Biochemist: The target is an elongation factor EFG domain-containing protein from Gammaproteobacteria: MDSKEVAFVNAGRKAFLDAVSNAKPLVLEPMVDLEIAVPADSMGDITGDLSSRRGRVASTDAASGGRMVISGQAPLAEMGDYQSRLKSVTGGEGSYTMEFAGYEPAPAAVQKSLMASFEHPEDE

The starting design is a 65-residue minibinder: NPLSEERKRELRERFAVLASELYREFLEIVKSARRGGGEISGFENDEDLRRLAKEAAKNFDKAIQ

In silico complex, binder last:
Amino acid sequence: MDSKEVAFVNAGRKAFLDAVSNAKPLVLEPMVDLEIAVPADSMGDITGDLSSRRGRVASTDAASGGRMVISGQAPLAEMGDYQSRLKSVTGGEGSYTMEFAGYEPAPAAVQKSLMASFEHPEDE
Amino acid sequence: NPLSEERKRELRERFAVLASELYREFLEIVKSARRGGGEISGFENDEDLRRLAKEAAKNFDKAIQ
């Protein structure tokens, strides 16, 4: 590729990537609201597991029969194995529901991966 | 020499080909985010993607002035 062709490709790529950057793109990930019902003696394990999944606890409430209901939120991406994990941790006694709760910005590492090809194409 | 109008037309045609290739690459990034259940803000629908093509062409016209 001669130097005129390289200059054309570089100018054209810059024109396109500037248009992408002007929209200030941000990767968003889906979040879910969780209601988790477990035996009270499993609470520490459940809240610890939820934290490891980038989740957060909004509230906890006592229920009948020595049970607790945990209300929280976590990224959908972290919930793929949750049914199996919950049953294992609670000896089969735990249950949960989840509902879509909207979008939030994905982790910085994900944002960096997307932005690398747009911000520093010549350096990569 | 300043670029002639004939030369500018030629460069715009070549840019249309290049931009279609870059657009396809970018669309794969959008599709990848959507396969994970996510989105890319600023590019949630077809109107946003059409705006991208128009803005890129405008940027290229500035570059060859």

Where does it sit?

Structural biologist: Its two helices cover the target helix bearing Phe8, Gly12, Ala15 and Phe16, while a short strand pairs with target Leu26 and Leu28, near Tyr103 and Phe118. All structures and binding changes here are computed, with no measurement to confirm them.

Biochemist: Binder Ile40 touches target Pro25, and binder Leu52 touches Phe16, Ala19 and Val20. Is I40Y/L52V an upgrade or a downgrade?

Structural biologist: A large predicted downgrade, with no reliable pose. Tyrosine may crowd the strand, or valine may reach too little of the hydrophobic patch.

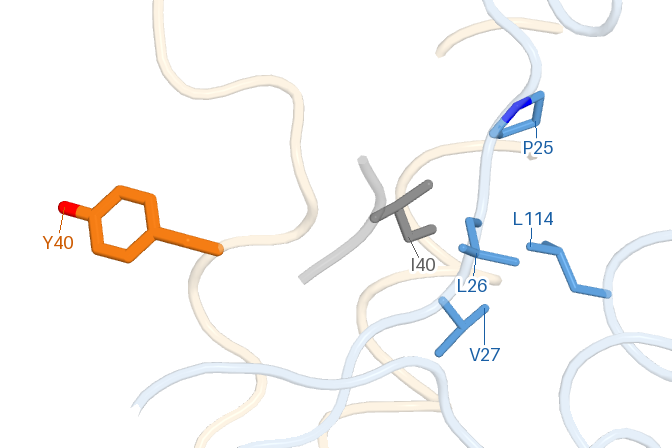
I40Y overlaid on the earlier pose near target Pro25 and Leu114, with the old side chain gray, the new orange and target residues blue. These views use one predicted model apiece and draw its polar contacts as dashes; a bond that most other predictions lack is treated as absent in the text.

Biochemist: Binder Arg14 forms a salt bridge with target Glu5 and leans on Phe8; binder Phe43 contacts Val20, Ala23 and Pro25. Which way does R14Y/F43L move binding?

Structural biologist: Sharply downward, most likely, and the binder cannot be placed confidently. Tyrosine lacks the charge for that bridge, though either substitution could contribute.

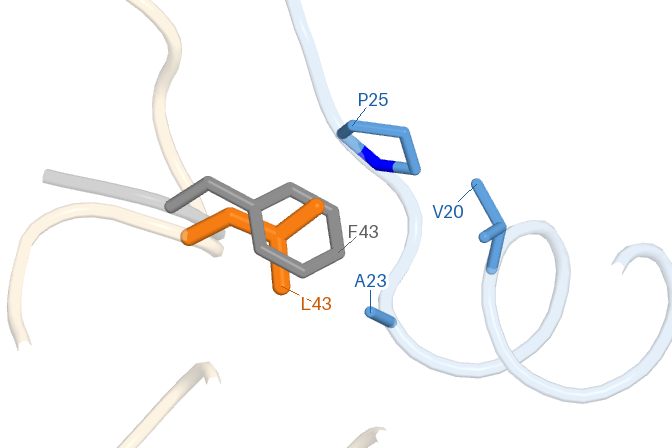
F43L beside target Val20, Ala23 and Pro25.

Biochemist: Binder Phe15 covers target Gly12 and Ala15, and binder Gly42 grazes Ala23. Does F15L/G42I weaken binding?

Structural biologist: Yes, it is predicted to be much weaker, without a dependable pose. Leucine may cover those small residues poorly, or isoleucine may strain the loop.

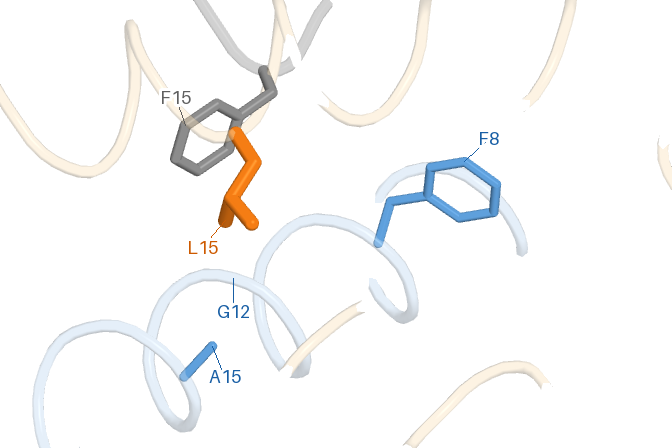
F15L beside target Phe8, Gly12 and Ala15.

Biochemist: Binder Phe43 and Leu52 both touch target Val20. Does F43M/L52D give better affinity?

Structural biologist: No, far poorer predicted affinity, and no trustworthy placement. Burying aspartate against a nonpolar patch is a plausible cost, although methionine's share is unknown.

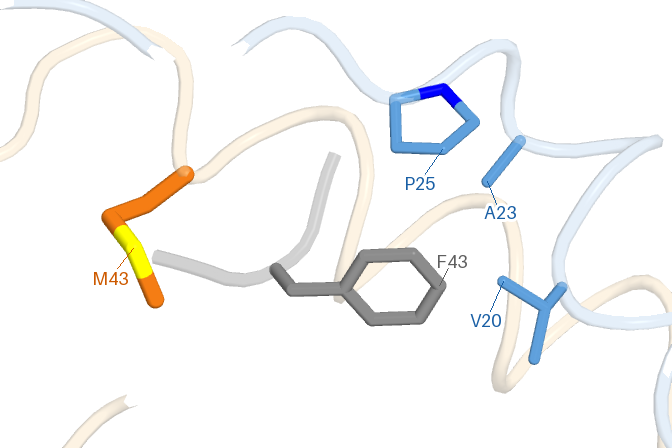
F43M overlaid on the earlier pose near target Val20, Ala23 and Pro25.

Biochemist: R14N/E55Q replaces the binder's partners for target Glu5 and Ala19. Would it mature affinity?

Structural biologist: No, predicted affinity erodes badly, leaving the pose uncertain. Short, neutral asparagine cannot keep the salt bridge, which seems more disruptive than the glutamine.

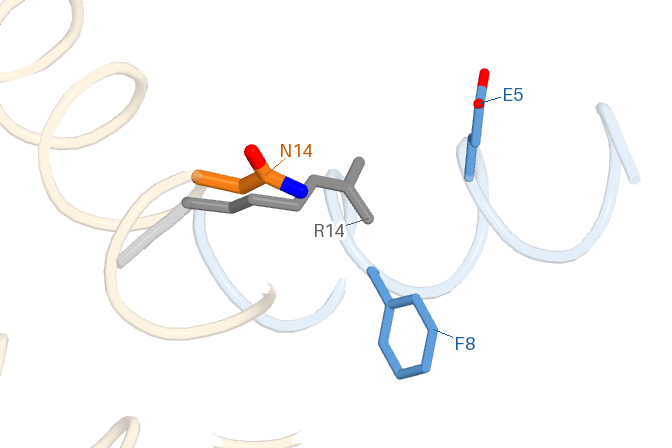
R14N beside target Glu5 and Phe8.

Biochemist: R14S/F15M/I29V alters the binder's contacts with target Glu5, Phe8, Gly12, Ala15 and Phe118. Is binding enhanced?

Structural biologist: No, greatly diminished in the prediction, with no convincing pose. Losing a charge, a ring and some bulk together leaves the cause unresolved.

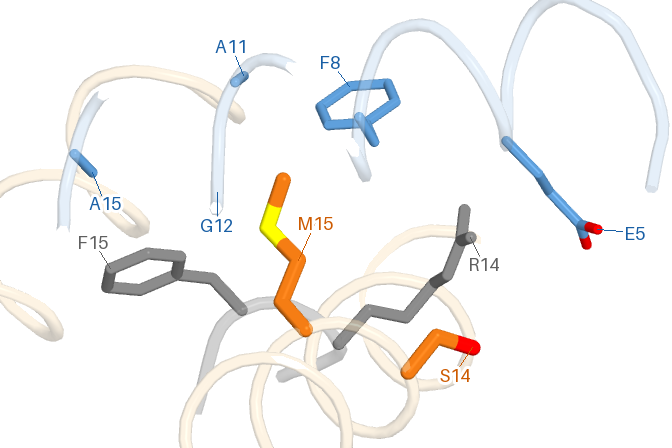
F15M and R14S near target Glu5, Phe8, Gly12 and Ala15.

Biochemist: Binder Phe26 nestles against target Phe16, Val20 and Phe118. Binder Ser41 hydrogen-bonds to Leu26 and touches Leu28. Is F26W/S41M an upgrade?

Structural biologist: A steep predicted downgrade, with no settled position. Both side chains grow, so crowding is possible.

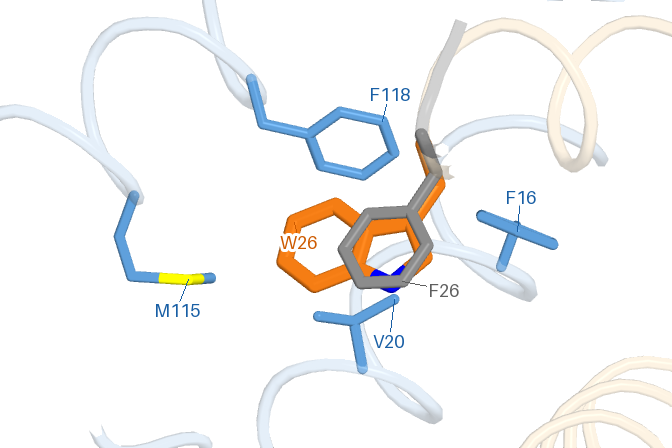
F26W among target Phe16, Val20, Met115 and Phe118.

Biochemist: Binder Gly38 only brushes target Leu28 through Pro30 and Tyr103. Binder Glu39 pairs backbones with Leu28 and touches Tyr103. Where does G38L/E39R take binding?

Structural biologist: Upward, most likely, making this the best design so far. Leu38 packs against target Val27 and Glu29, and Arg39 retains glutamate's contacts, although binder Ile40 leaves Pro25 and Ser41 leaves Leu28. Leucine's added surface may help, but arginine could too.

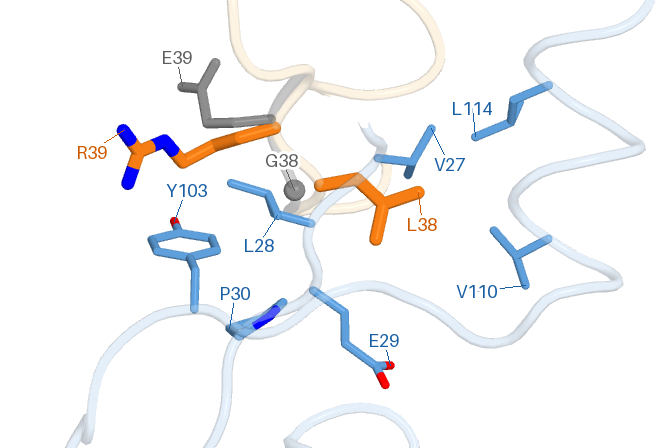
E39R and G38L near target Val27, Leu28, Glu29 and Tyr103.

Biochemist: Building on that, F26L/S41A/A53M changes the binder ring against target Phe16, Val20 and Phe118, the serine bonded to Leu26, and an alanine with no steady contact. Is it weaker?

Structural biologist: Stronger, the prediction says, so all three carry forward. Binder Leu26 keeps only Phe118, Met53 grazes Phe16, and Ala41 keeps the backbone pairing while losing serine's extra hydrogen bond. These contacts don't explain the gain.

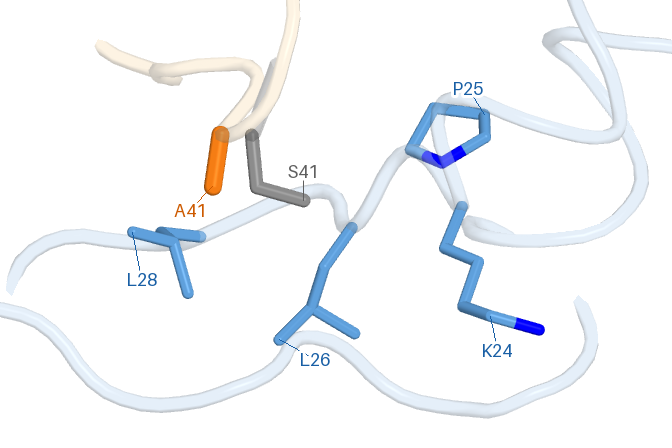
S41A beside target Lys24, Pro25, Leu26 and Leu28.

Biochemist: Binder Val17 makes no lasting contact, Leu38 touches target Val27 and Glu29, and Ala41 pairs with Leu26. Does V17I/L38G/A41S beat the best design so far on affinity?

Structural biologist: No, its computed affinity is far poorer. Ile17 stays off the target and Ser41 regains its extra bond, but Gly38 barely makes contact and binder Tyr23 loses Phe16. This suggests leucine's packing matters, without isolating it.

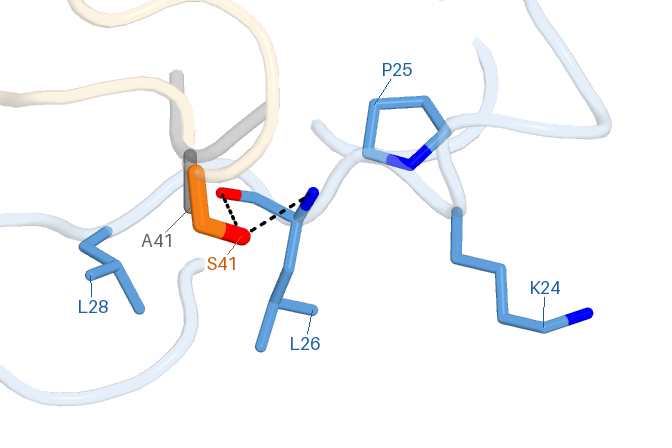
A41S beside target Lys24, Pro25, Leu26 and Leu28.

Biochemist: Binder Arg14 bridges to target Glu5, Gly37 skims Pro30 and Tyr103, and Asn59 hydrogen-bonds to Ala15's backbone. Is R14I/G37L/N59F affinity-maturing?

Structural biologist: No, modelled affinity erodes severely. Leu37's backbone bonds to Tyr103 and Phe59 touches Ala15, Asp18 and Ala19, but Ile14 loses steady contact and packing shifts around Phe16. The additions apparently cannot offset the lost salt bridge and asparagine hydrogen bond.

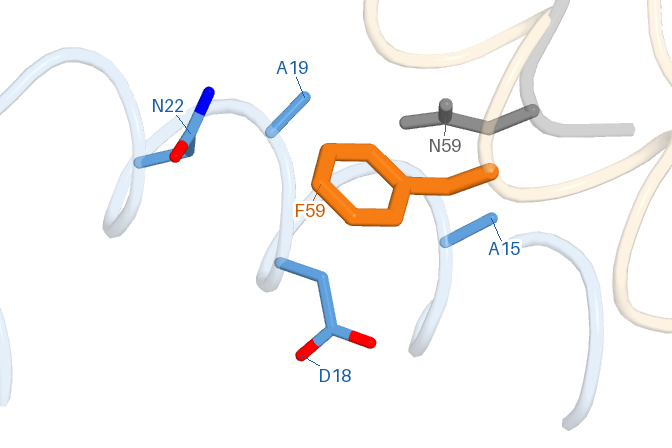
N59F beside target Ala15, Asp18, Ala19 and Asn22.

Biochemist: Binder Tyr23 rests on target Phe16, and binder Ile40 now rests on Leu114. Does Y23R/I40R enhance binding?

Structural biologist: No, predicted binding is heavily diminished, and no credible pose emerges. Both arginines would bring charge to nonpolar surfaces, probably a poor match.

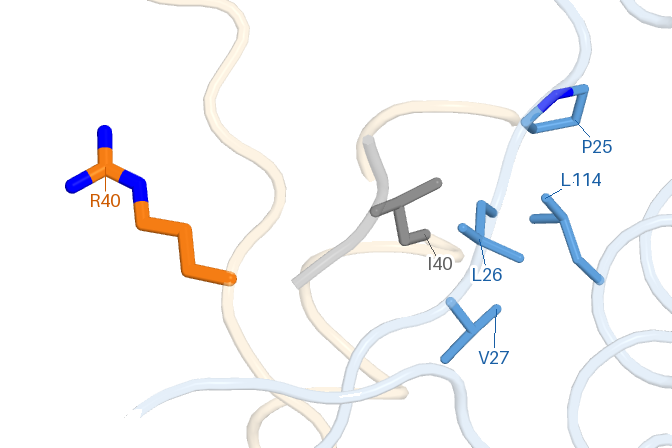
I40R overlaid on the earlier pose near target Val27 and Leu114.

Biochemist: F15Y/I40T changes the binder residues covering target Gly12, Ala15 and Leu114. Upgrade or downgrade?

Structural biologist: A major computed downgrade. Tyr15 contacts Phe8 and Gly12, but both it and binder Phe60 lose Ala15. Thr40 gives up Leu114, merely brushing Leu26 and Val27. Hydroxyl groups may suit these nonpolar spots poorly.

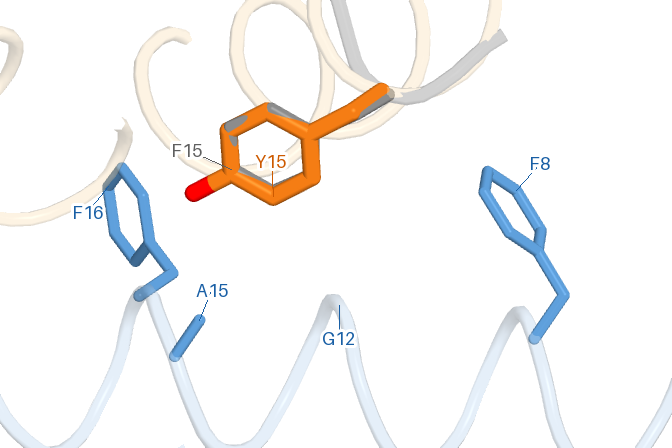
F15Y beside target Phe8, Gly12, Ala15 and Phe16.

Biochemist: Binder Leu18 touches target Phe8 and Gly12, Tyr23 touches Phe16, and Phe43 touches Val20, Ala23 and Pro25. Which way would L18F/Y23L/F43L move binding?

Structural biologist: Upward, by prediction, and it becomes the best design so far. Phe18 adds Val9, Leu23 retains Phe16, and Leu43 sits against Pro25 and Phe118. Binder Leu26 also gains Phe16, and Phe60 gains Ala11. Better hydrophobic fit seems likely, though no substitution can claim the credit. F43L is tolerated here, so its earlier showing may reflect R14Y or the different background.

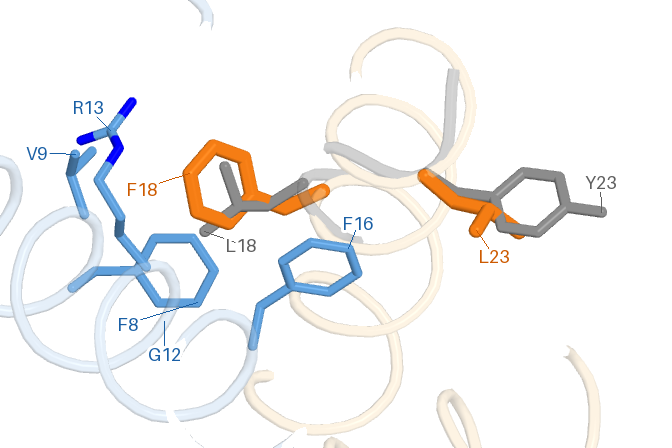
L18F and Y23L near target Phe8, Val9, Gly12 and Phe16.

Biochemist: Binder Arg7 and Ala63 have no steady target contacts. Does R7E/A63M weaken binding?

Structural biologist: It is predicted to be about equivalent, and isn't kept. Glu7 stays clear, while Met63 reaches target Ala11, Lys14 and Ala15. Extra contact at the rim need not pay.

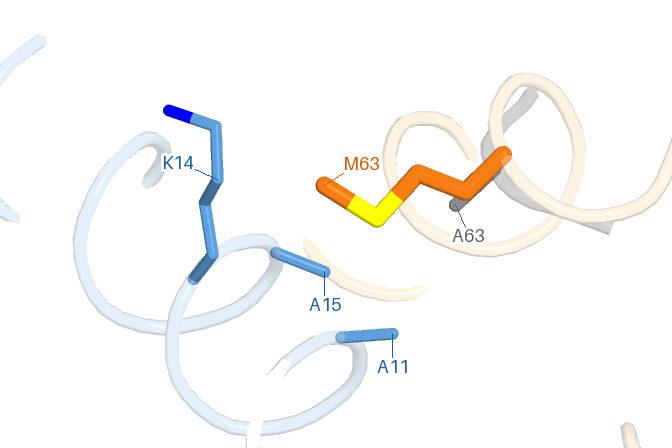
A63M beside target Ala11, Lys14 and Ala15.

Biochemist: Binder Arg9 and Lys31 also lack steady contacts. Does R9A/K31A improve affinity?

Structural biologist: No, expected affinity is about equal, so the design stays unchanged. Neither alanine engages the target, which probably explains it.

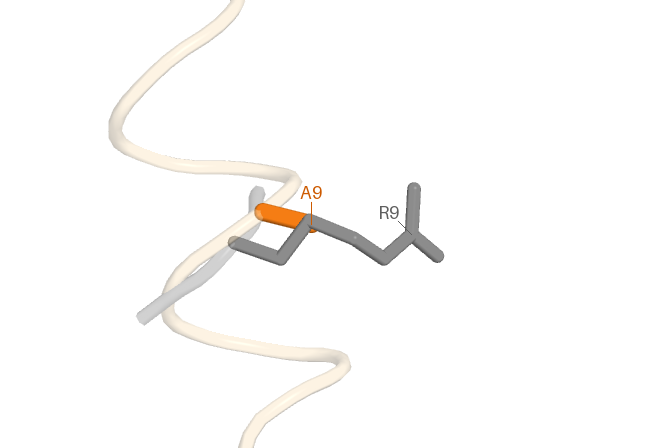
R9A, with no target residue close enough to draw.

Biochemist: Which design is best overall?

Structural biologist: The one combining G38L/E39R, F26L/S41A/A53M and L18F/Y23L/F43L, predicted to bind far better than the start, with a confident interface: NPLSEERKRELRERFAVFASELLRELLEIVKSARRGGLRIAGLENDEDLRRLMKEAAKNFDKAIQ

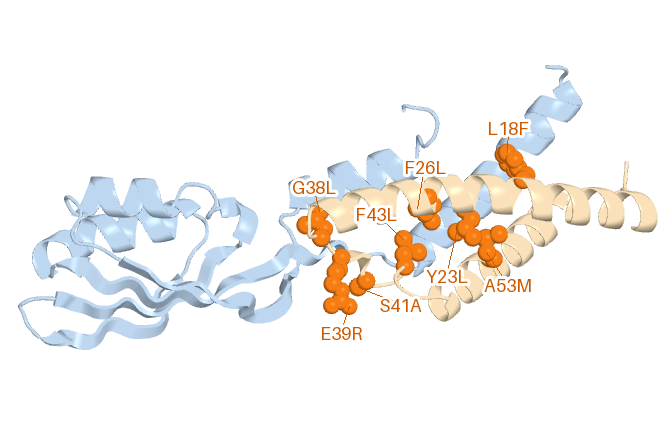
The final complex, with the target pale blue, the binder pale orange and side chains differing from the start as orange spheres.

Biochemist: What does this target want from a binder?

Structural biologist: The predictions favor phenylalanines at binder positions 15, 18 and 60, over target Phe8 and Gly12, and aliphatic side chains at 22, 23, 26, 29, 43, 52 and 53, around target Phe16 and Phe118. Along the strand, they favor backbone pairing through binder 39 and 41, with Leu38 against target Val27 and Ile40 against Leu114. They also favor keeping binder Arg14 for target Glu5 and Asn59 for Ala15's backbone.

They disfavor charged or polar groups at binder 40 and 52, replacing Arg14 or Phe15, and extra bulk at 26 and 41. Because substitutions always come in groups here, each single-position preference remains an inference.